Engineer: A methionine wedged between an aspartate and a glutamate marks this site, on a glycosyltransferase family 32 protein from Klebsiella pneumoniae.

The target is: MIPKIIHCIWLGGRELPALERKCIESWSIYNPDYKVIIWDEKNLVINDPEYNSAYEKKQWAYCADLARMKILYEYGGFYLDTDMEAIASFDNLLSYSFFAGKEDDEMINGAILGAEKDMNLYFLFMKK

The starting minibinder is: MPPGLPLLDFPRDPRRPRRDGDAERIALGPDGGALPRKRYFRPRTPEERERGRAAIRAIEAEPDLERAVEIVLDSL

Predicted complex (target, then binder):
């Protein structure tokens, strides 16, 4: 089962805008028994040359792409982009081993991901 | 046959008026219940959409979970 943990990533040192704060608050409103973790430079430790190079170049989106896979591998749970507003409980998704989003049957979308702990998503992602 | 990797659909809701930016999308759960919404999606090129359609077909046809996950990750 997917753990009751919701992860998001906010890098670059800027204050969370009002929209993103509202979205993150909604996760707890609809999922009060889930842990919500906002990862930033204070609590995210990645010892990987590819990540460090991307961070030095201020490639925040690529840093988040790498970090979410490592976080989901280590902890499992849900990854959400910070502009995702919850409007219902995620409990019906807990029985999956992994899921992702899609848009218009034309694009895979990583704005929401779910994974069990110890799926080696980081290593699989880096091989591409 | 083992179940395929679930992909949560973000359909466009034609009954919701467009607001600032692109149309709002609501993710649907496996039972059709509403889940999180995302207000903005970046535009996709025709080439990106063609690759995405091929990837979704491959994922939905793939019985092995680890291989389906690999296709998802190649598509992100």
């Amino acid at each position: 089962m997917i753990p009751k943990i919701i992860h998001c990533i906010w890098l670059g040192g800027r204050e969370l805008p009002a929209l993103e704060r509202k979205c993150i608050e909604s996760w707890s409103i609809y999922n009060p028994d889930y842990k919500v973790i906002i990862w930033d430079e204070k609590n995210l430790v990645i010892n990987d040359p590819e990540y460090n190079s991307a961070y030095e170049k201020k490639q925040w989106a690529y840093c988040a792409d790498l970090a979410r896979m490592k976080i989901l591998y280590e902890y499992g749970g849900f990854y959400l982009d910070t502009d995702m507003e919850a409007i219902a409980s995620f409990d019906n998704l807990l029985s999956y081993s992994f899921f992702a989003g899609k848009e218009d049957d034309e694009m895979i979308n990583g704005a929401i991901l779910g994974a069990e702990k110890d799926m080696n998503l980081y290593f699989l992602f880096m091989k591409k | 046959m083992p179940p395929g990797l679930p992909l949560l659909d973000f359909p466009r809701d034609p009954r919701r008026p467009r607001r600032d930016g692109d149309a709002e999308r609501i993710a649907l759960g496996p039972d059709g219940g509403a889940l999180p919404r995302k207000r903005y999606f970046r535009p996709r090129t025709p080439e990106e959409r063609e690759r995405g359609r091929a990837a979704i077909r491959a994922i939905e046809a793939e019985p092995d979970l680890e291989r389906a996950v690999e296709i998802v990750l190649d598509s992100l």

How do they meet?

Analyst: Two binder strands run along target Met84 to Ile87 and Phe98 to Lys102, while two helices reach Glu106, Ile108 and Leu124. Every structure here is computed, and every effect comes from comparing predicted interfaces rather than from measurement. Each round modifies the parent, the best design so far.

Engineer: What does P36I do?

Analyst: It gives a better predicted binder and becomes the parent. In the third strand, Ile36 keeps proline's packing on target Met84 and Phe90, and trades Ile112 for Leu80 and Glu85. Binder Leu35 gains backbone hydrogen bonds to target Ile87 and Ala88, so removing proline probably helps the strands pair.

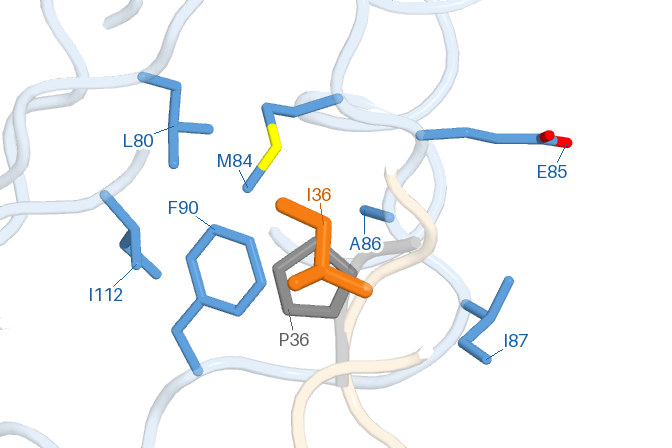
P36I near target Leu80, Met84 and Phe90, with the old side chain gray, the new one orange and target residues blue. Only one of the repeated predictions is pictured each time, with dashes for its possible hydrogen bonds; the discussion ignores those that don't recur across predictions.

Engineer: And G4D together with Y40R?

Analyst: The pair is predicted to be advantageous and is kept. Both sit in loops. Gly4 has no steady contact, whereas Asp4 hydrogen-bonds to target Ser97 and Phe98. Tyr40 only grazes target Asp83, whereas Arg40 bonds to its backbone and packs against Leu19. Positive charge may suit this acidic patch, but neither substitution can be credited alone.

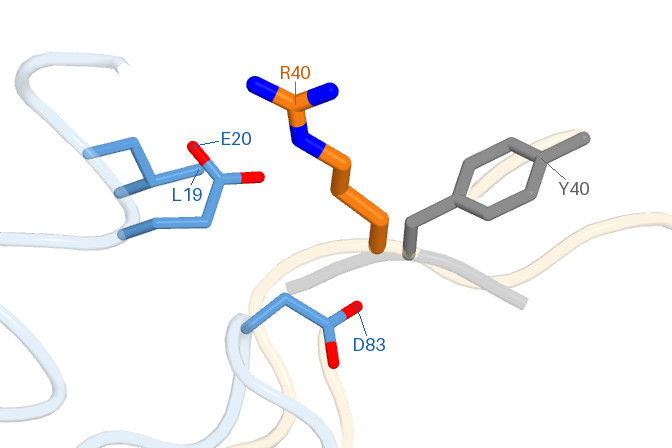
Y40R with target Leu19, Glu20 and Asp83.

Engineer: What about P3E?

Analyst: It is predicted to be tolerated, and the parent stays. Either residue in this loop merely brushes target Tyr96, so little seems to be at stake.

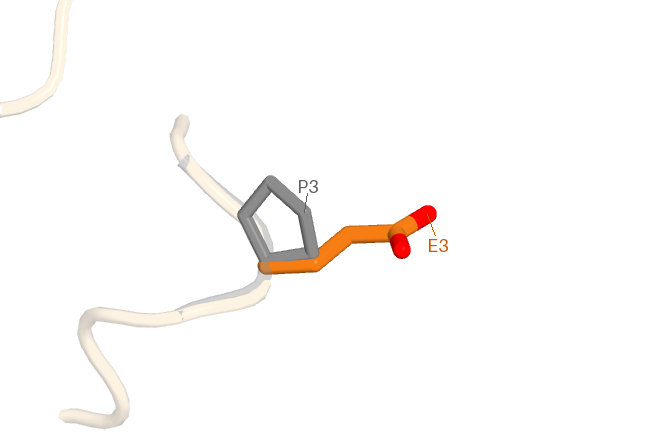
P3E, with no target residue close enough to draw.

Engineer: How does R37Q fare?

Analyst: It is a poorer predicted binder and is dropped. Third-strand Arg37 holds target Glu85 through backbone pairing and a salt bridge. Neutral Gln37 loses both, contacting target Met84 and Asn109 instead, and binder Asp4 loses its backbone bonds too. The charge pair may help hold the binder in register.

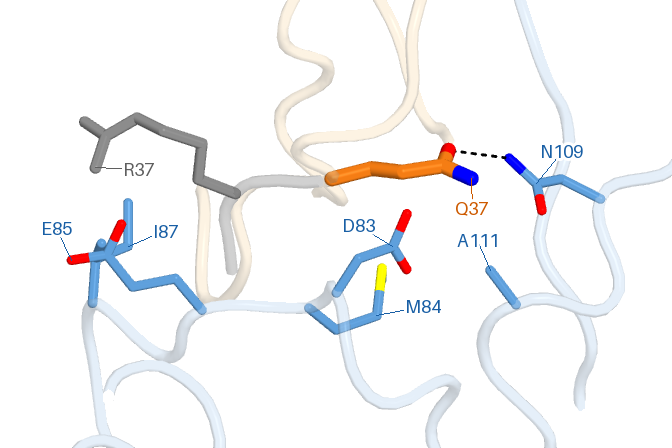
R37Q with target Met84, Glu85 and Asn109.

Engineer: What follows from I36V with L73S?

Analyst: Together they are predicted to be tolerated, leaving the parent unchanged. Val36 stays in the hydrophobic patch, exchanging target Leu80 for Ile112. In the second helix, Ser73 gives up leucine's packing on target Met69, Leu121 and Leu124. That packing may be dispensable, or the substitutions may offset each other.

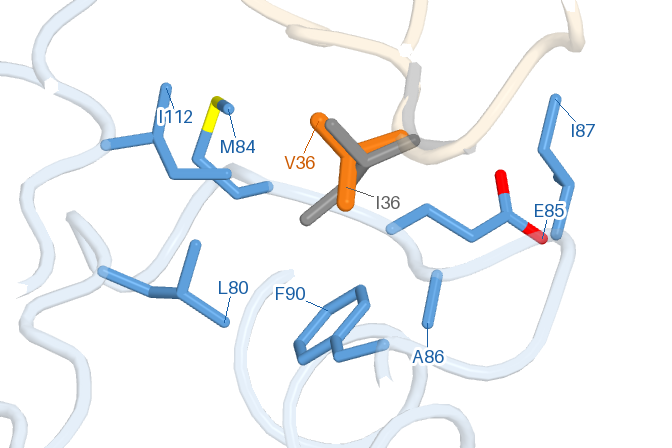
I36V with target Leu80, Met84, Phe90 and Ile112.

Engineer: And I26V?

Analyst: Predicted binding is about the same, so it is not kept. Both side chains on the second strand barely reach target Ile87, and a methyl group less presumably costs little.

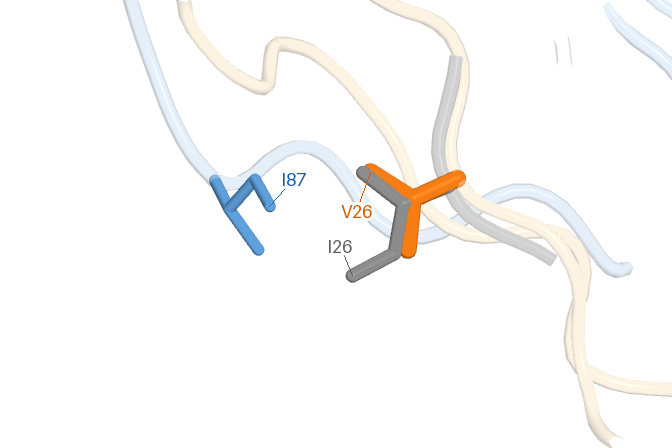
I26V beside target Ile87.

Engineer: What happens with L28R?

Analyst: The result is a better predicted binder and the new parent. Neither residue at this second-strand position contacts the target steadily, so local contacts do not explain the gain. Elsewhere, binder Asp9 swaps a salt bridge with target Lys102 for packing against it and a hydrogen bond to the Asp104 backbone.

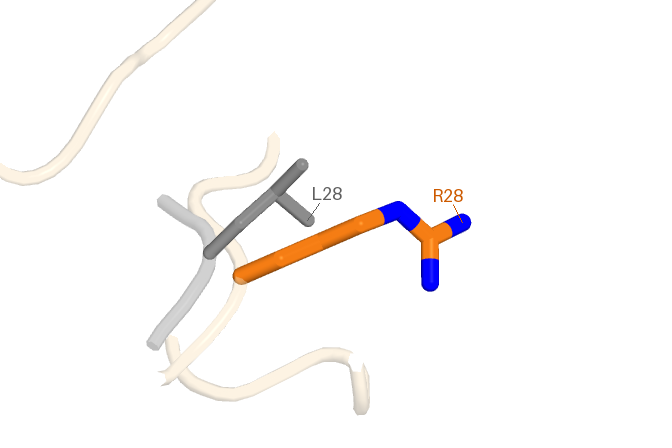
L28R, with no target residue within drawing range.

Engineer: What does D9A do?

Analyst: It is predicted to be damaging and is discarded. Ala9, in the first strand, still packs against target Lys102 but lacks aspartate's hydrogen bond to the Asp104 backbone. That bond apparently outweighs any repulsion between the two aspartates.

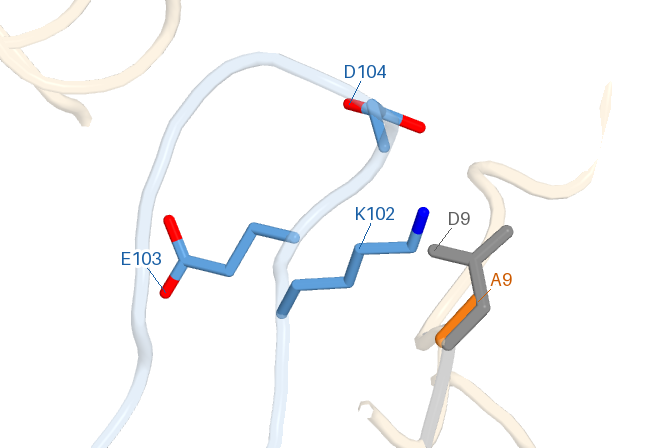
D9A with target Lys102, Glu103 and Asp104.

Engineer: And F10W?

Analyst: That makes a poorer predicted binder, so the loop keeps Phe10, which rests on target Met84 and Ile112. Tryptophan retains Met84 and the backbone bond to Lys102, but leaves Ile112 for Glu103, Asn109 and Ala111. Binder Asp9 also loses its contacts. The larger ring may sit less well and displace its neighbor.

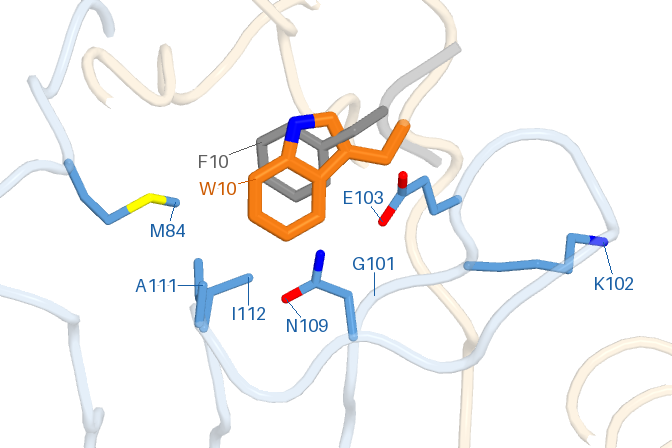
F10W with target Met84, Glu103, Asn109 and Ile112.

Engineer: How about F41Y?

Analyst: It is predicted to be damaging and is left behind. Both rings in this loop pack against target Glu103, and tyrosine adds a hydrogen bond to it. Binder Ala34 loses touch with target Ile87, but the contacts offer no clear explanation.

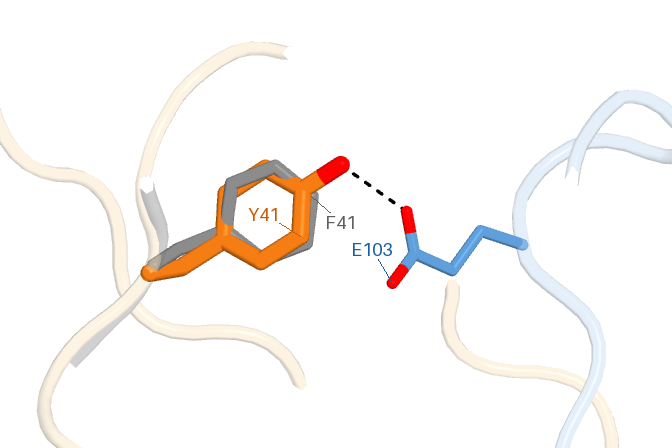
F41Y beside target Glu103.

Engineer: What comes of L35W?

Analyst: It is a far poorer predicted binder and is rejected. Third-strand Leu35 packs against target Ala88, Phe90 and Leu93. Tryptophan keeps the backbone pairing but leaves the Ala88 packing and extends to Phe99 and Ile112, while binder Asp9 loses its contacts. Its bulk probably forces the surrounding interface to rearrange.

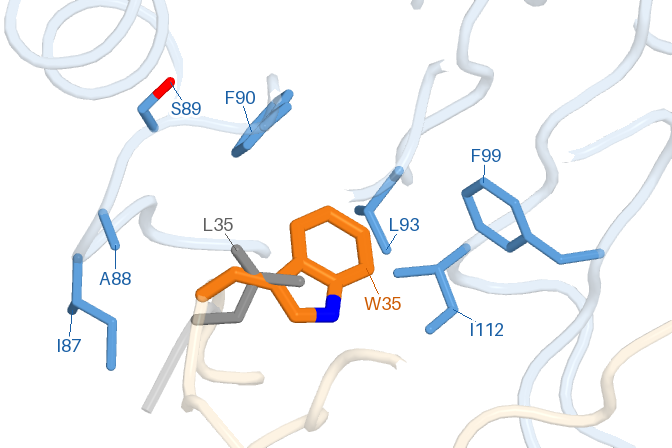
L35W with target Ala88, Phe90, Leu93, Phe99 and Ile112.

Engineer: And R12H?

Analyst: It is predicted to be tolerated, and the parent stands. This loop position hydrogen-bonds to target Asp104 through its backbone, which histidine does too. Binder Arg18 gains salt bridges to target Asp104 and Glu106, without net benefit.

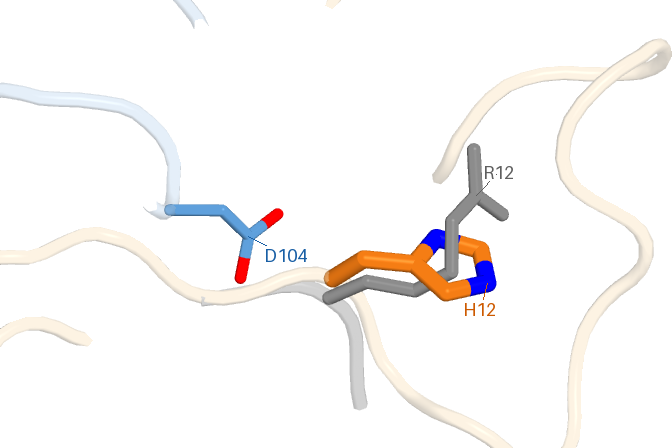
R12H beside target Asp104.

Engineer: What does L7N do?

Analyst: It is predicted to be severely damaging and is not kept. First-strand Leu7 lies against target Ala100, Lys102 and Ile108, whereas Asn7 has no steady contact. Binder Asp4 and Leu5 lose their hold on target Phe98, and binder Ile26 now pairs with target Lys102. A polar amide in place of a hydrophobic anchor seems to change the whole pose.

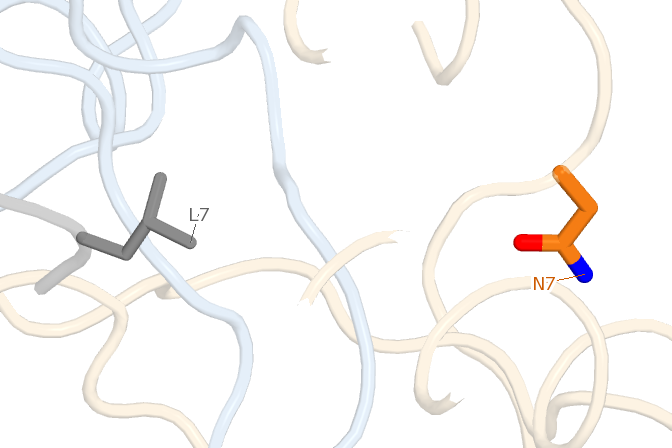
L7N, with the old binder laid onto the new pose and no target residue near enough to draw.

Engineer: What about D74L?

Analyst: Predicted binding hardly changes, and the parent remains. Asp74, in the second helix, packs against target Lys128 and bonds to it through the backbone. Leucine loses this and only skims target Leu124, suggesting that the lysine contact matters little.

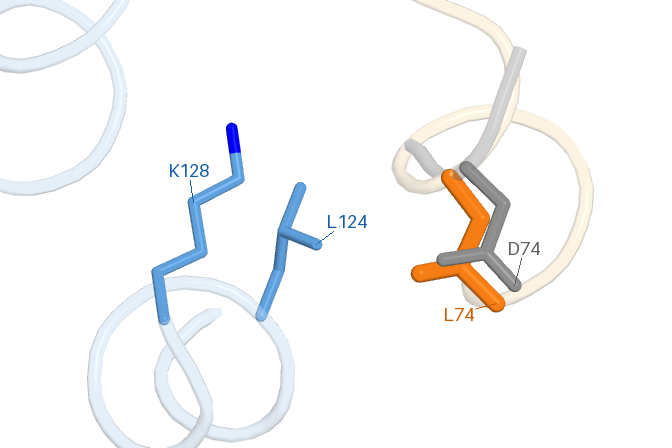
D74L with target Leu124 and Lys128.

Engineer: And I56L?

Analyst: This substitution is predicted to be tolerated but is not adopted. Both isomers in the first helix cover target Asp105 through Ile108, so that surface appears to accept either branching pattern.

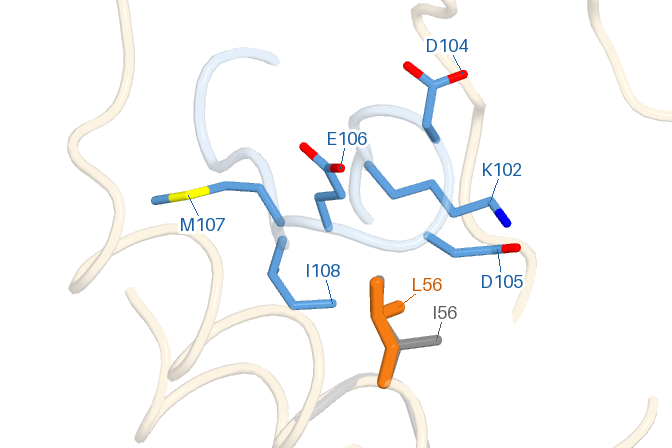
I56L with target Asp105, Glu106, Met107 and Ile108.

Engineer: How does P6V turn out?

Analyst: It yields a better predicted binder and becomes the parent. In the first strand, Val6 preserves the packing on target Tyr96 and Phe99 and the backbone bond to Ala100, and adds one to Phe98. Valine favors strands and has the backbone NH that proline lacks, which plausibly explains the gain.

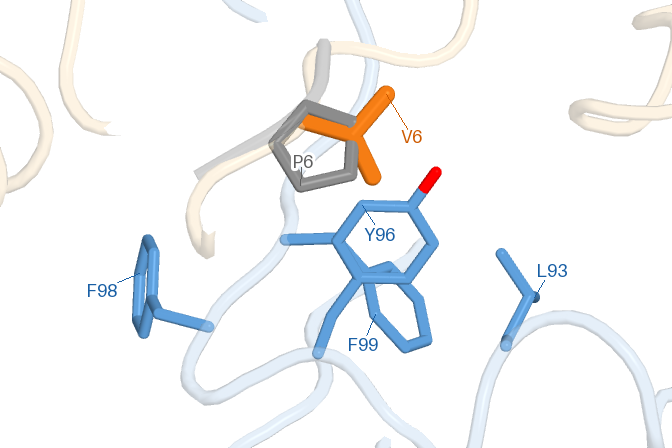
P6V with target Tyr96, Phe98 and Phe99.

Engineer: What is the effect of V69E?

Analyst: It is predicted to be tolerated, with no change of parent. In the second helix, glutamate keeps valine's contact with target Phe98, loses Met119 and comes near the like charge of Asp118. This spot seems forgiving, though new packing elsewhere may compensate.

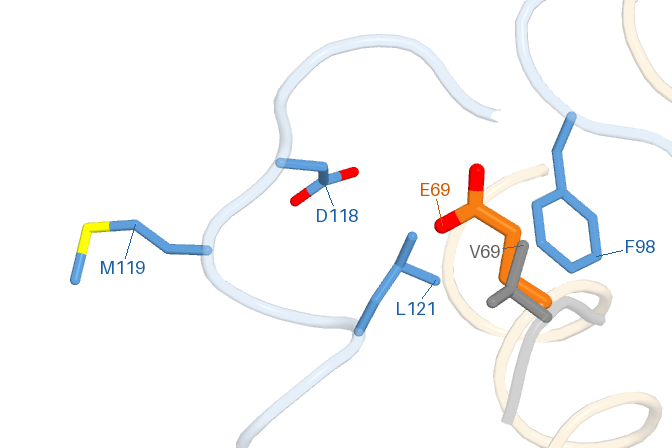
V69E with target Phe98, Asp118 and Met119.

Engineer: And V72L?

Analyst: It is neither a better nor a poorer predicted binder, so valine stays. Leucine reaches from the second helix beyond target Phe98 to Ala100 and Ile108. Binder Leu73 and Ser75 lose packing on target Phe125 and Ile108 respectively, perhaps cancelling the gain.

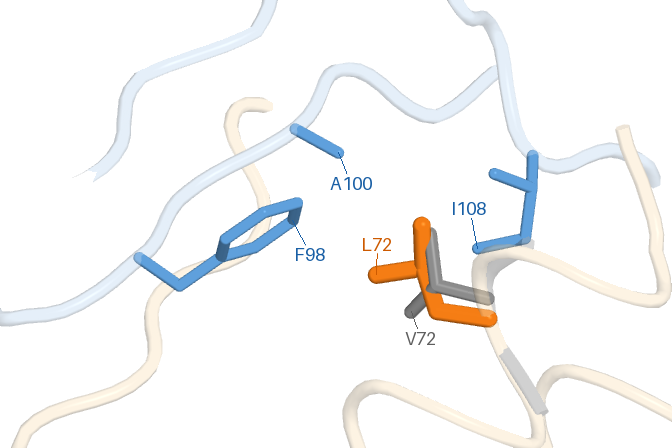
V72L with target Phe98, Ala100 and Ile108.

Engineer: What about L65I?

Analyst: It is predicted to be tolerated and is not carried forward. Leu65, in the second helix, grazes target Ser97 and Met119, and isoleucine grazes Ser97 and Phe98. Such light contact presumably leaves little to change.

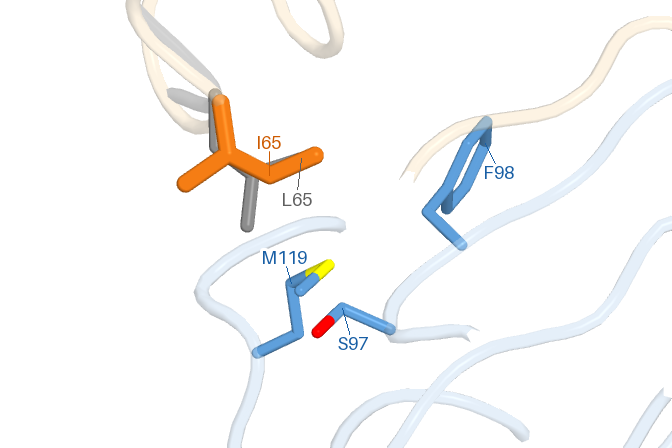
L65I with target Ser97, Phe98 and Met119.

Engineer: Which design is best overall?

Analyst: The one carrying G4D, P6V, L28R, P36I and Y40R. It is a far better predicted binder than the start, with a confidently modelled interface.

Its sequence is: MPPDLVLLDFPRDPRRPRRDGDAERIARGPDGGALIRKRRFRPRTPEERERGRAAIRAIEAEPDLERAVEIVLDSL

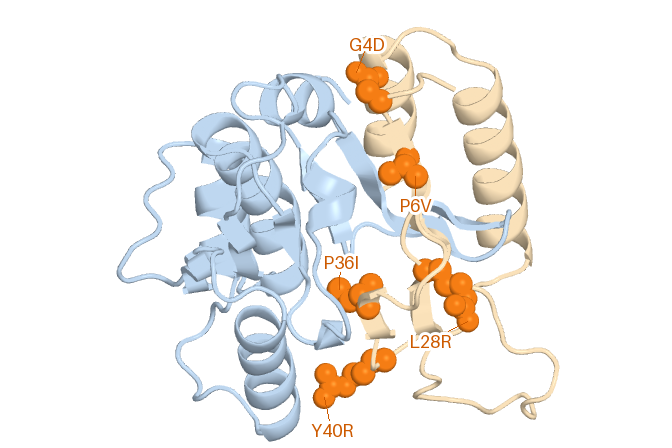
The final complex, with the target pale blue, the binder pale orange and the side chains that differ from the start as orange spheres.

Engineer: So what does this target want from a binder?

Analyst: The predictions favor backbone pairing along two stretches, with binder positions 4 to 10 against target Ser97 to Lys102, and 35 to 39 against target Asp83 to Ala88. Branched hydrophobic residues beat proline at binder positions 6 and 36. Binder Leu7 supplies a hydrophobic anchor near target Ala100 and Ile108, while Phe10 and Leu35 fit the surface around target Met84 and Phe90.

Among polar residues, the predictions favor binder Arg37 facing target Glu85, and binder Asp9 bonding to the target Asp104 backbone. Binder Asp4 and Arg40, the latter bridging to target Glu20 in the final model, are supported only as a pair, and the benefit of Arg28 is unexplained. The binder's helices tolerate the substitutions tried without improving.

In the binder, the predictions argue against asparagine at 7, alanine at 9, glutamine at 37, tyrosine at 41 and tryptophan at 10 or 35. Well-paired strands with side chains of the appropriate size seem to count for more than added bulk.